Sequence edits to an antibody Fv modelled against the transcription negative regulator ChrR

The starting design was an antibody Fv that reached its target mainly through CDR-H3, with other loops arranged around it. The target was ChrR from unclassified Candidatus Rokubacteria, possibly a single domain of that protein. All structures and binding effects described here were computed, and none was measured.

Target sequence: MTTPRSLFVDVASRPWQERRPGIHWKVLWEEGDRRAVLMRYAPGASIPRHRHLGDEQIFVLEGSVTDDTGTCTRGNYARRPPGCVHSVVSHDGALVLALMTGGTEPVETVAHGARDG

Starting design: VH: QVQLVQSGAEVKKPGASVKVSCKASGYTFTLYAISWVRQAPGQGLEWMGWISAGSGKTNYAQKLQGRVTMTTDTSTSTAYMELRSLRSDDTAVYYCARYGNDFDYYFDLWGRGTLVTVSS VL: DIQMTQSPSSVSASVGDRVTITCRASQGIETDLAWYQQKPGKAPKLLIYAASILQSGVPSRFSGSGSGTDFTLTISSLQPEDFATYYCQQYVNTSSTFGGGTKVEIK

Predicted structure:
């Protein structure tokens, strides 16, 4: 096995991919179940309730993101430990660096009423 | 190449069981859930349940609760669906399908289907 | 469960026609709706997700619209390869519910 080397990424050259309505991301690197992504939230964009199977760490570069327990604003950090269940909304939009291990899985307990607008 | 490859067609008698396999390749299996969807001849699509490849957690359609078991083998990137106590109205094509992302439950990747025929 | 009512059950059309298929949910699903195309003997193929977003590789003659309870799939100029059955699917939760299908047949 060769000696590991630094990975340098030209973020501007990576394409934005739509993840869901109002949410785009760029994959900076991916190896097995580990990923680093840059996420862009349009104002009002949201991610439904879900459970993390591994760690998710975020750093907010612009704007803010809000879950059930608080808001993470520009220049601040949040961690979602394994087993964490949450939904996320960005009321005014956001740019977020996310470092993830493992995937997510559905949480069904509140889905019916929570999505009626 | 990202794909789901299913086991071949099966012919069963009423009261027997069937176990269909779904081998994933070209993506990280443990990041996604696999759903099973069946289609009786000339009919529409019926969701059967899902399994998280990362945790093994399952959720089954209420109609099938007690008769279906879904499992995975992460070492071979394979999902399995077993349906027990087969009836003639279980005759259908059984599909495995992957969700399109971590948060939205549409299916961007489907296996080709496995025909299961239940007849005396 | 959220019931999905799809109409019409079939439509006869000619190459070049504009075809419109509708899907109604029994309760609000925002934009959590997908459209699939299925040809005989084949697995369904994703066309549209989030009510209006085309899956990569899907021709631009397909479009989707709607939110809440009423959704539409439109084929702007029907091509020979578009004769198939089309299904909508709500995905508000993982217990997916599909519409009954719309068969698009050659006239």
């Amino acid at each position: 096995m060769t000696t590991p080397r630094s990975l340098f990424v030209d973020v501007a050259s990576r394409p934005w991919q739509e993840r869901r309505p109002g949410i785009h991301w760029k994959v900076l690197w991916e190896e097995g179940d580990r990923r680093a992504v840059l996420m862009r939230y349009a104002p009002g964009a949201s991610i439904p309730r879900h459970r993390h199977l591994g760690d998710e760490q975020i750093f907010v570069l612009e704007g803010s993101v809000t879950d059930d327990t608080g808001t993470c604003t520009r220049g601040n950090y949040a961690r979602r430990p394994p087993g964490c269940v949450h939904s996320v909304v960005s009321h005014d939009g956001a740019l977020v660096l996310a470092l993830m291990t493992g995937g997510t899985e559905p949480v069904e307990t509140v889905a019916h009423g929570a999505r009626d607008g | 190449q990202v794909q789901l490859v299913q086991s071949g067609a099966e012919v069963k008698k009423p009261g027997a069981s069937v176990k269909v396999s779904c081998k994933a390749s070209g993506y990280t299996f443990t990041l996604y859930a696999i759903s099973w969807v069946r289609q009786a001849p000339g009919q529409g699509l019926e969701w059967m349940g899902w399994i998280s490849a990362g945790s093994g957690k399952t959720n089954y359609a209420q109609k099938l609760q007690g008769r279906v078991t879904m499992t995975t083998d992460t070492s071979t990137s394979t999902a399995y669906m077993e349906l027990r106590s087969l009836r003639s109205d279980d005759t259908a094509v059984y599909y495995c399908a992957r969700y399109g992302n971590d948060f939205d439950y549409y299916f961007d990747l489907w296996g080709r289907g496995t025909l299961v025929t239940v007849s005396s | 469960d959220i019931q999905m009512t799809q109409s019409p059950s079939s439509v006869s059309a000619s190459v070049g026609d504009r075809v419109t298929i509708t899907c109604r949910a029994s309760q609000g699903i925002e934009t959590d709706l997908a459209w699939y195309q299925q040809k005989p003997g084949k697995a369904p193929k994703l066309l549209i997700y989030a009510a209006s977003i085309l899956q990569s590789g899907v021709p631009s003659r397909f479009s989707g619209s709607g939110s809440g309870t009423d959704f539409t799939l439109t084929i702007s100029s029907l091509q020979p390869e578009d004769f198939a059955t089309y299904y909508c699917q709500q995905y508000v939760n993982t217990s997916s519910t599909f519409g009954g299908g719309t068969k698009v047949e050659i006239k």

Numbering is sequential along each chain; binder residues are marked VH or VL, and all others belong to the target. In the starting model, VH Asp102 formed salt bridges with Arg19 and Arg35, VH Asp104 paired with Arg20, and VH Phe103 lay against Arg19, Ile47, His50 and Thr104. CDR-H1 rested near Asp33, CDR-H2 met Glu105 and Pro106, and VL reached Glu18, Pro21, Pro106 and Arg115.

Design 1. VH p.Leu31Phe + VH p.Asn101Asp + VL p.Gly28Asn were introduced together. VH Leu31 had packed against Asp33 and Gly102, VH Asn101 had hydrogen-bonded to the Arg19 backbone, and VL Gly28 had no stable contact. On assessment, this binder was predicted to fall far below the starting design. No reliable pose emerged, so the loss could not be traced to a contact or a single edit.

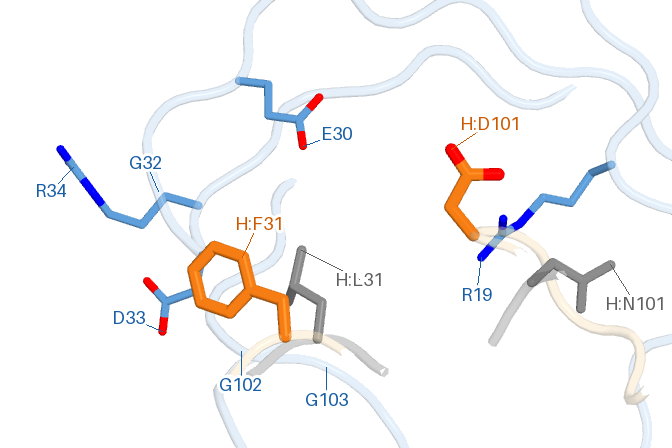
VH p.Leu31Phe + VH p.Asn101Asp overlaid on the earlier pose near Arg19, Asp33 and Gly102, with old side chains gray, new ones orange and target residues blue. Each close-up shows one of several predicted models, with close polar atoms joined by dashes; the discussion ignores those that don't recur across predictions.

Design 2. VL p.Tyr49Phe removed the hydroxyl from a framework residue that grazed Glu18. The predicted binding outcome, relative to the starting design, was a wash. The phenylalanine brushed Glu18 and Arg19, suggesting that the hydroxyl had contributed little. The VH Asp102 and VL Asp32 salt bridges, to Arg19 and Arg115 respectively, disappeared without evident cost.

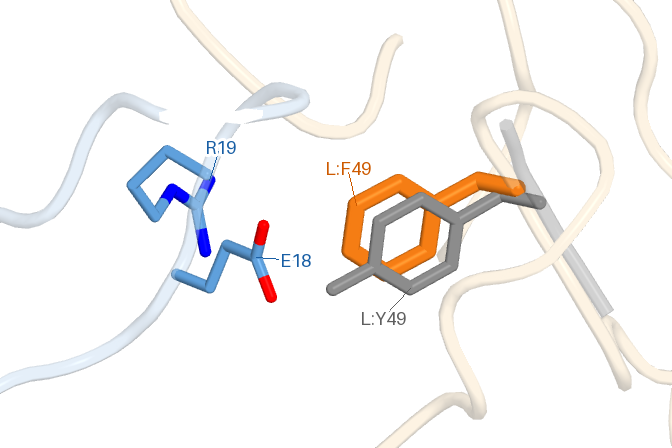
VL p.Tyr49Phe beside Glu18 and Arg19.

Design 3. VH p.Thr28Ser altered a CDR-H1 residue that hydrogen-bonded to the Gly32 backbone and packed against Gly32 and Asp33. The variant's modelled binding underperformed the starting design. Serine kept the hydrogen bond but lost the packing, so threonine's methyl group probably helped seat this loop. VH Phe103 also lost contact with Arg19.

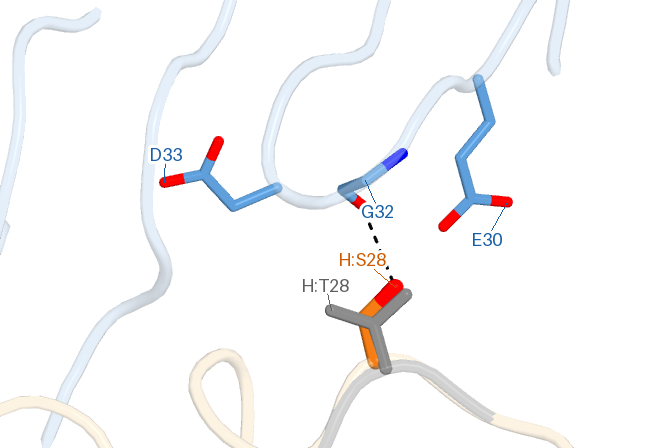
VH p.Thr28Ser beside Gly32 and Asp33.

Design 4. VH p.Leu31Ile + VL p.Glu30Pro + VL p.Thr94Ile replaced residues lying against Asp33 and Gly102, Arg115, and Pro106, respectively. The computed interaction kept the strength of the starting design. VH Ile31 retained leucine's partners and added Gly103, VL Ile94 stayed on Pro106, and VL Pro30 made no lasting contact. Either each edit mattered little or their effects cancelled.

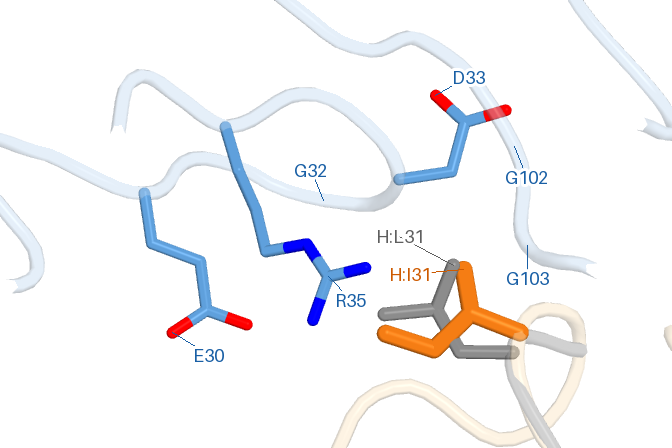
VH p.Leu31Ile near Asp33, Gly102 and Gly103.

Design 5. In VH p.Asp104Asn + VH p.Tyr105Trp + VL p.Tyr49Phe, the original residues had formed a salt bridge with Arg20, packed on Pro106 and grazed Glu18, respectively. Predicted affinity improved over the starting design, and all three edits were carried forward in what became the best design so far.

The pose shifted. VH Asn104 hydrogen-bonded to Arg20 and the Arg19 backbone, VH Trp105 spread across His50, Glu105 and Pro106, VL Phe49 settled on Arg19, and VH Phe103 gained Trp25. An amide can donate a hydrogen bond to a backbone carbonyl, which a carboxylate cannot, and an indole covers more surface than a phenol. Since the VL edit had been neutral alone, the VH pair probably contributed, although neither was isolated.

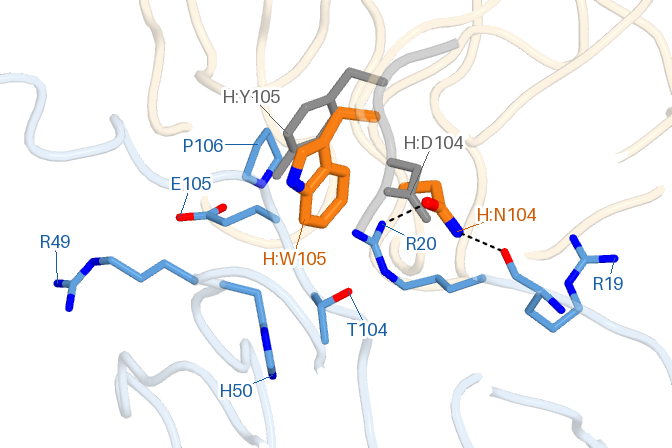
VH p.Asp104Asn + VH p.Tyr105Trp with Arg19, Arg20, His50, Glu105 and Pro106.

Design 6. VL p.Gln27Tyr changed a CDR-L1 residue with no persistent target contact. The binder was predicted to perform like the best design so far. The tyrosine only skimmed Ala114, Asp116 and Gly117 at the target's C-terminal end, apparently too lightly to matter.

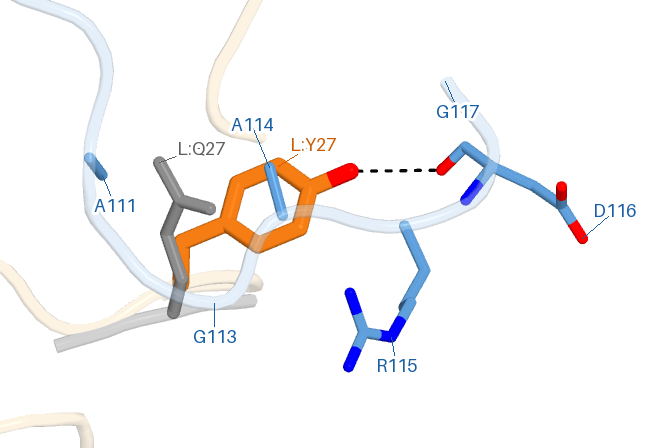
VL p.Gln27Tyr near Ala114, Asp116 and Gly117.

Design 7. VH p.Thr28Leu + VH p.Asn101Thr + VL p.Phe49Ser replaced residues that packed on Asp33, hydrogen-bonded to Arg35 and packed on Arg19, respectively. Against the best design so far, the computed outcome was a loss. In a shifted pose, VH Leu28 lay on Gly32 and Asp33, VH Thr101 made only glancing contacts, and VL Ser49 no longer held the target. Removing the ring from Arg19 was one plausible cause, but the edits could not be separated.

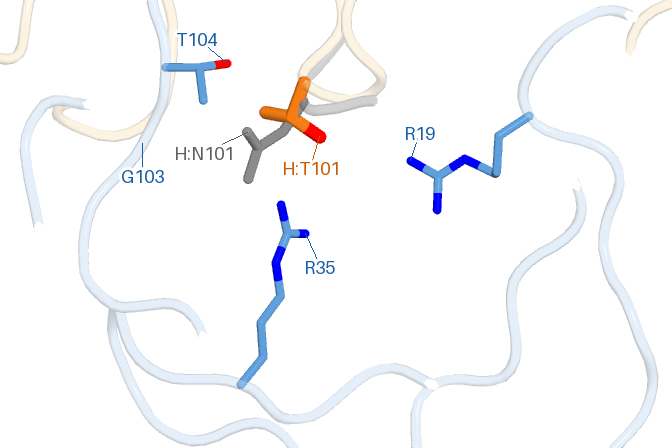
VH p.Asn101Thr near Arg19, Arg35 and Thr104.

Design 8. VL p.Val92Phe enlarged a CDR-L3 residue that had touched Arg115 at the start but now had no regular partner. The variant's predicted binding outperformed the best design so far, and the edit was retained. The contacts did not explain this: phenylalanine also stayed clear of the target, while VH Tyr99 lost Pro106 and VH Trp105 lost His50.

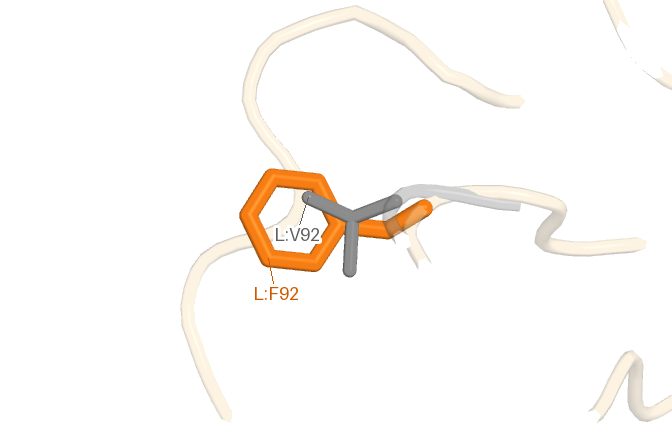
VL p.Val92Phe, with no target residue close enough to be drawn.

Design 9. VH p.Asn101Tyr replaced a CDR-H3 residue that hydrogen-bonded to Arg35 and Thr104. The modelled interaction was about as strong as that of the best design so far. Tyrosine packed against Arg35 and bonded to Thr104 through its own backbone, so ring packing may have compensated for the lost polar contacts.

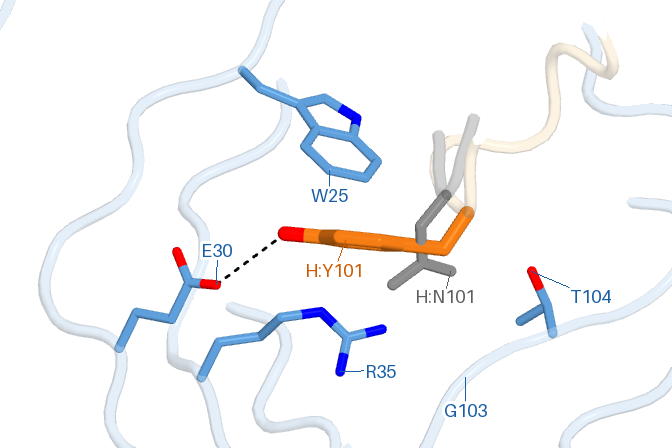
VH p.Asn101Tyr beside Arg35 and Thr104.

Design 10. VH p.Phe103Val + VL p.Phe49Leu + VL p.Ile53Phe were combined. VH Phe103 had packed among Trp25, Ile47, His50 and Thr104, with its backbone bonded to Arg20. VL Phe49 had rested on Arg19, and VL Ile53 along Glu18 to Arg20. Predicted affinity declined steeply from the best design so far.

VH Val103 touched Arg19, Ile47 and His50 but lost Trp25, Thr104 and the Arg20 bond. Both new VL residues lay on Pro21 instead of the neighboring strand. Valine probably underfilled the space the ring had occupied, though the VL edits may have shared responsibility.

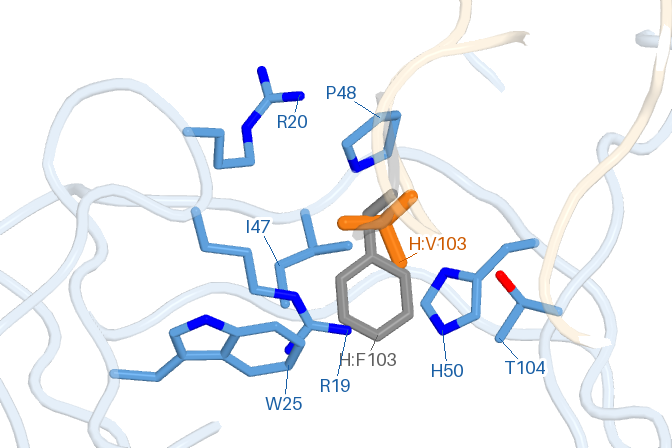
VH p.Phe103Val among Arg19, Trp25, Ile47, His50 and Thr104.

Design 11. VL p.Asp32Trp replaced a CDR-L1 residue that by now formed a salt bridge with Arg20. The binder was predicted to fall far short of the best design so far. Tryptophan packed on Arg20 and Pro48, while VL Thr31 lost Pro21 and VL Ile53 lost Arg19. The bulky ring probably deprived Arg20 of a polar partner and disturbed neighboring VL contacts.

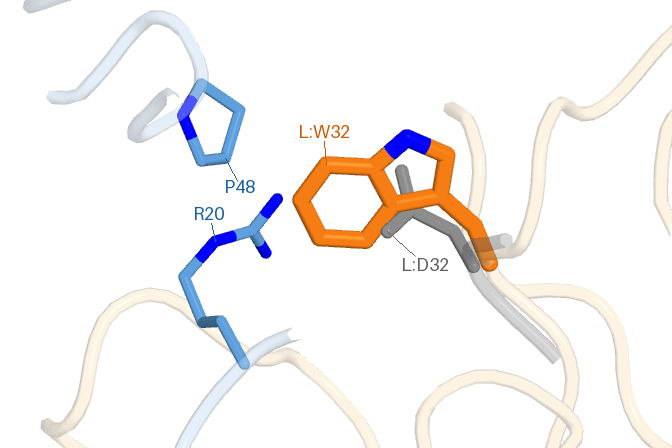
VL p.Asp32Trp beside Arg20 and Pro48.

Design 12. VH p.Asn101Asp + VL p.Asp32Ser + VL p.Phe49Tyr altered the hydrogen bonds to Arg35 and Thr104, the Arg20 salt bridge and the packing on Arg19, respectively. The computed outcome, compared with the best design so far, was neither gain nor loss. VH Asp101 formed a salt bridge with Arg35, VL Ser32 hydrogen-bonded to Arg20, and VL Tyr49 both packed on and bonded to Arg19. Each arginine kept a polar partner, suggesting that charge at VL 32 was dispensable, at least in this combination.

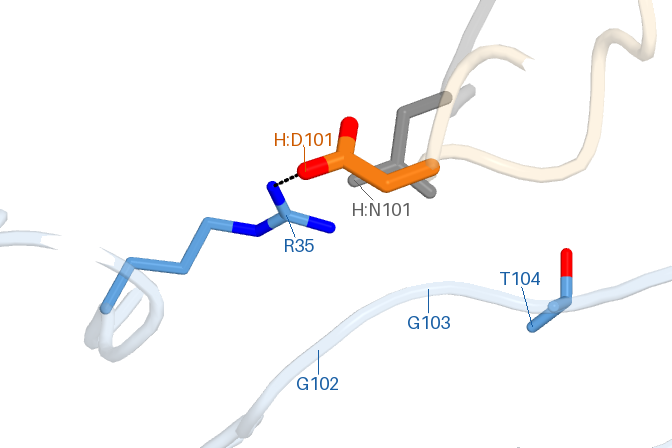
VH p.Asn101Asp beside Arg35 and Thr104.

Design 13. VH p.Asn101Phe exchanged the partner of Arg35 and Thr104 for a nonpolar ring. The variant's predicted binding paralleled the best design so far. Phenylalanine packed against Trp25 and Arg35, again suggesting that packing could replace hydrogen bonding here. Elsewhere, VH Thr28 switched its bonding from Gly32 to Asp33, and VH Leu31 gained a backbone bond with Gly103.

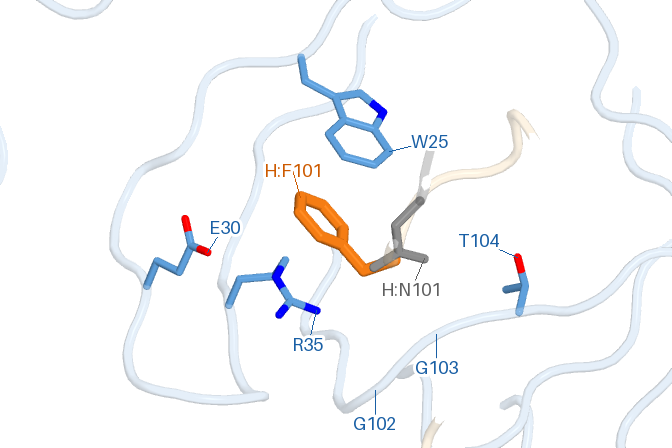
VH p.Asn101Phe beside Trp25, Arg35 and Thr104.

Design 14. VL p.Asp32Glu lengthened the acidic side chain paired with Arg20. The modelled interaction kept the strength of the best design so far. The salt bridge persisted, presumably because two flexible side chains could accommodate the extra methylene.

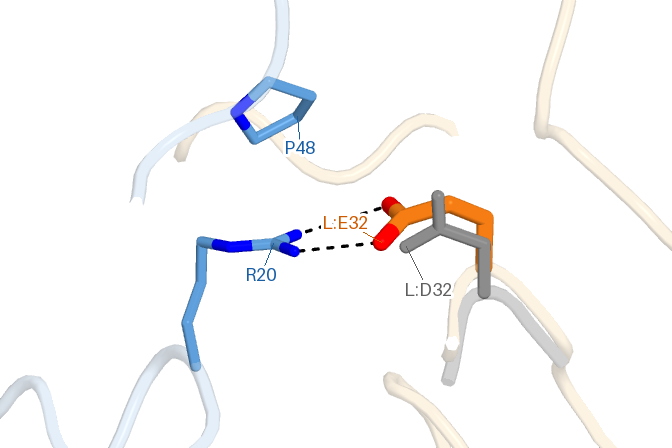
VL p.Asp32Glu near Arg20 and Pro48.

Design 15. VH p.Trp105Pro replaced the indole lying across Thr104, Glu105 and Pro106. Expected affinity declined from the best design so far. Proline made no sustained contact, and the backbone bonds from VH Asn101 to Arg35 and VH Phe103 to Arg20 were lost. The edit probably both removed packing surface and distorted CDR-H3.

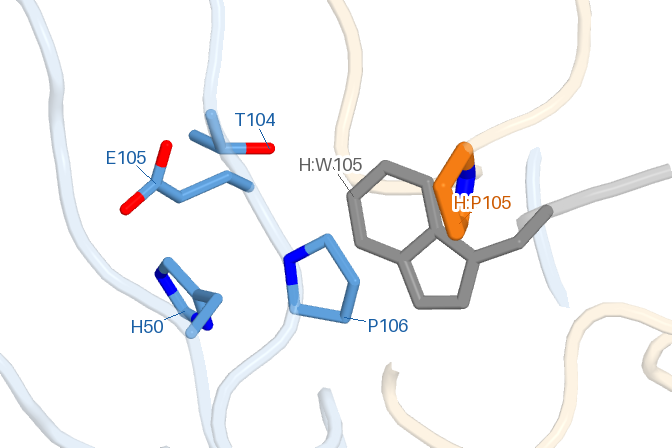
VH p.Trp105Pro near His50, Thr104, Glu105 and Pro106.

Design 16. VH p.Ser55Tyr changed a CDR-H2 residue that hydrogen-bonded to Glu105. The binder was predicted to outperform the best design so far, and the edit was carried forward. Tyrosine only grazed Arg51, but the pose shifted, with VH Thr28 bonding to Asp33 and VH Leu31 to the Gly103 backbone. Those bonds had also appeared in design 13 without benefit, so the contacts left the gain largely unexplained.

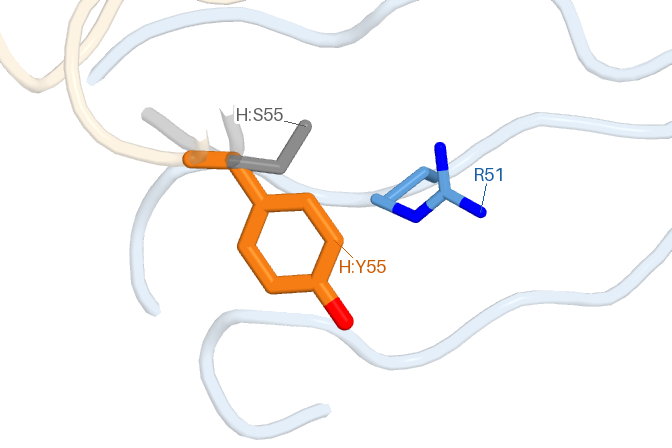
VH p.Ser55Tyr near Arg51, with the previous binder overlaid on the new pose.

Design 17. VH p.Tyr106Trp replaced a CDR-H3 residue that hydrogen-bonded to Arg19. With the best design so far as the comparison, the predicted outcome was a loss. Tryptophan found no stable contact, probably because it lacked the hydroxyl that had reached the arginine.

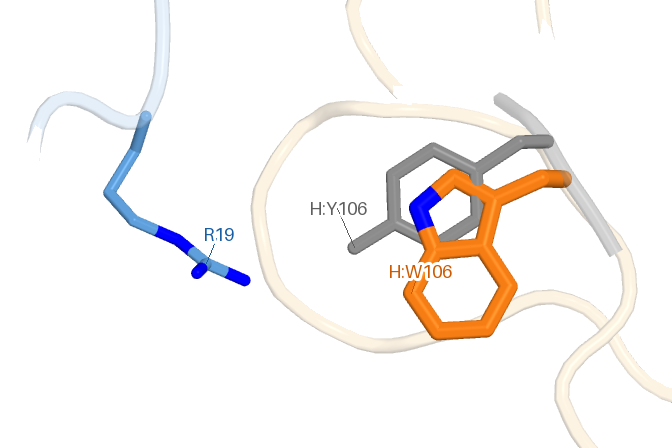
VH p.Tyr106Trp near Arg19.

The best design overall was design 16, carrying VH p.Ser55Tyr + VH p.Asp104Asn + VH p.Tyr105Trp + VL p.Tyr49Phe + VL p.Val92Phe. It was predicted to bind far better than the starting design, with a confidently modelled interface.

Final design: VH: QVQLVQSGAEVKKPGASVKVSCKASGYTFTLYAISWVRQAPGQGLEWMGWISAGYGKTNYAQKLQGRVTMTTDTSTSTAYMELRSLRSDDTAVYYCARYGNDFNWYFDLWGRGTLVTVSS VL: DIQMTQSPSSVSASVGDRVTITCRASQGIETDLAWYQQKPGKAPKLLIFAASILQSGVPSRFSGSGSGTDFTLTISSLQPEDFATYYCQQYFNTSSTFGGGTKVEIK

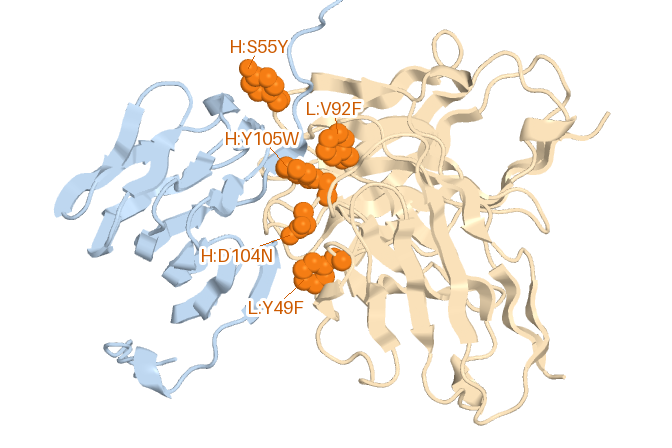
The final complex, with the target pale blue, the binder pale orange and side chains that differ from the start shown as orange spheres.

The predictions favored an interface built on CDR-H3, with large aromatic side chains at its center: VH Phe103 against Ile47, His50, His52, Met100 and Thr104, and VH Trp105 across Pro48, His50, Glu105 and Pro106. They also favored polar partners for Arg19 and Arg20, supplied by VH Asp102, VH Asn104, VH Tyr106 and VL Asp32, with a ring at VL 49 against Arg19. Glutamate served equally at VL 32, and serine was tolerated in combination. VH 101, facing Arg35, accepted asparagine, tyrosine or phenylalanine, and aspartate in one of two combinations. At the edge, threonine was preferred at VH 28, beside Asp33. VH Tyr55 and VL Phe92 were favored despite little or no direct contact.

The predictions argued against tryptophan at VL 32 or VH 106, proline at VH 105 and serine at VH 28. Shrinking VH Phe103 or removing the VL 49 ring also appeared unfavorable, although these were tested only alongside other edits.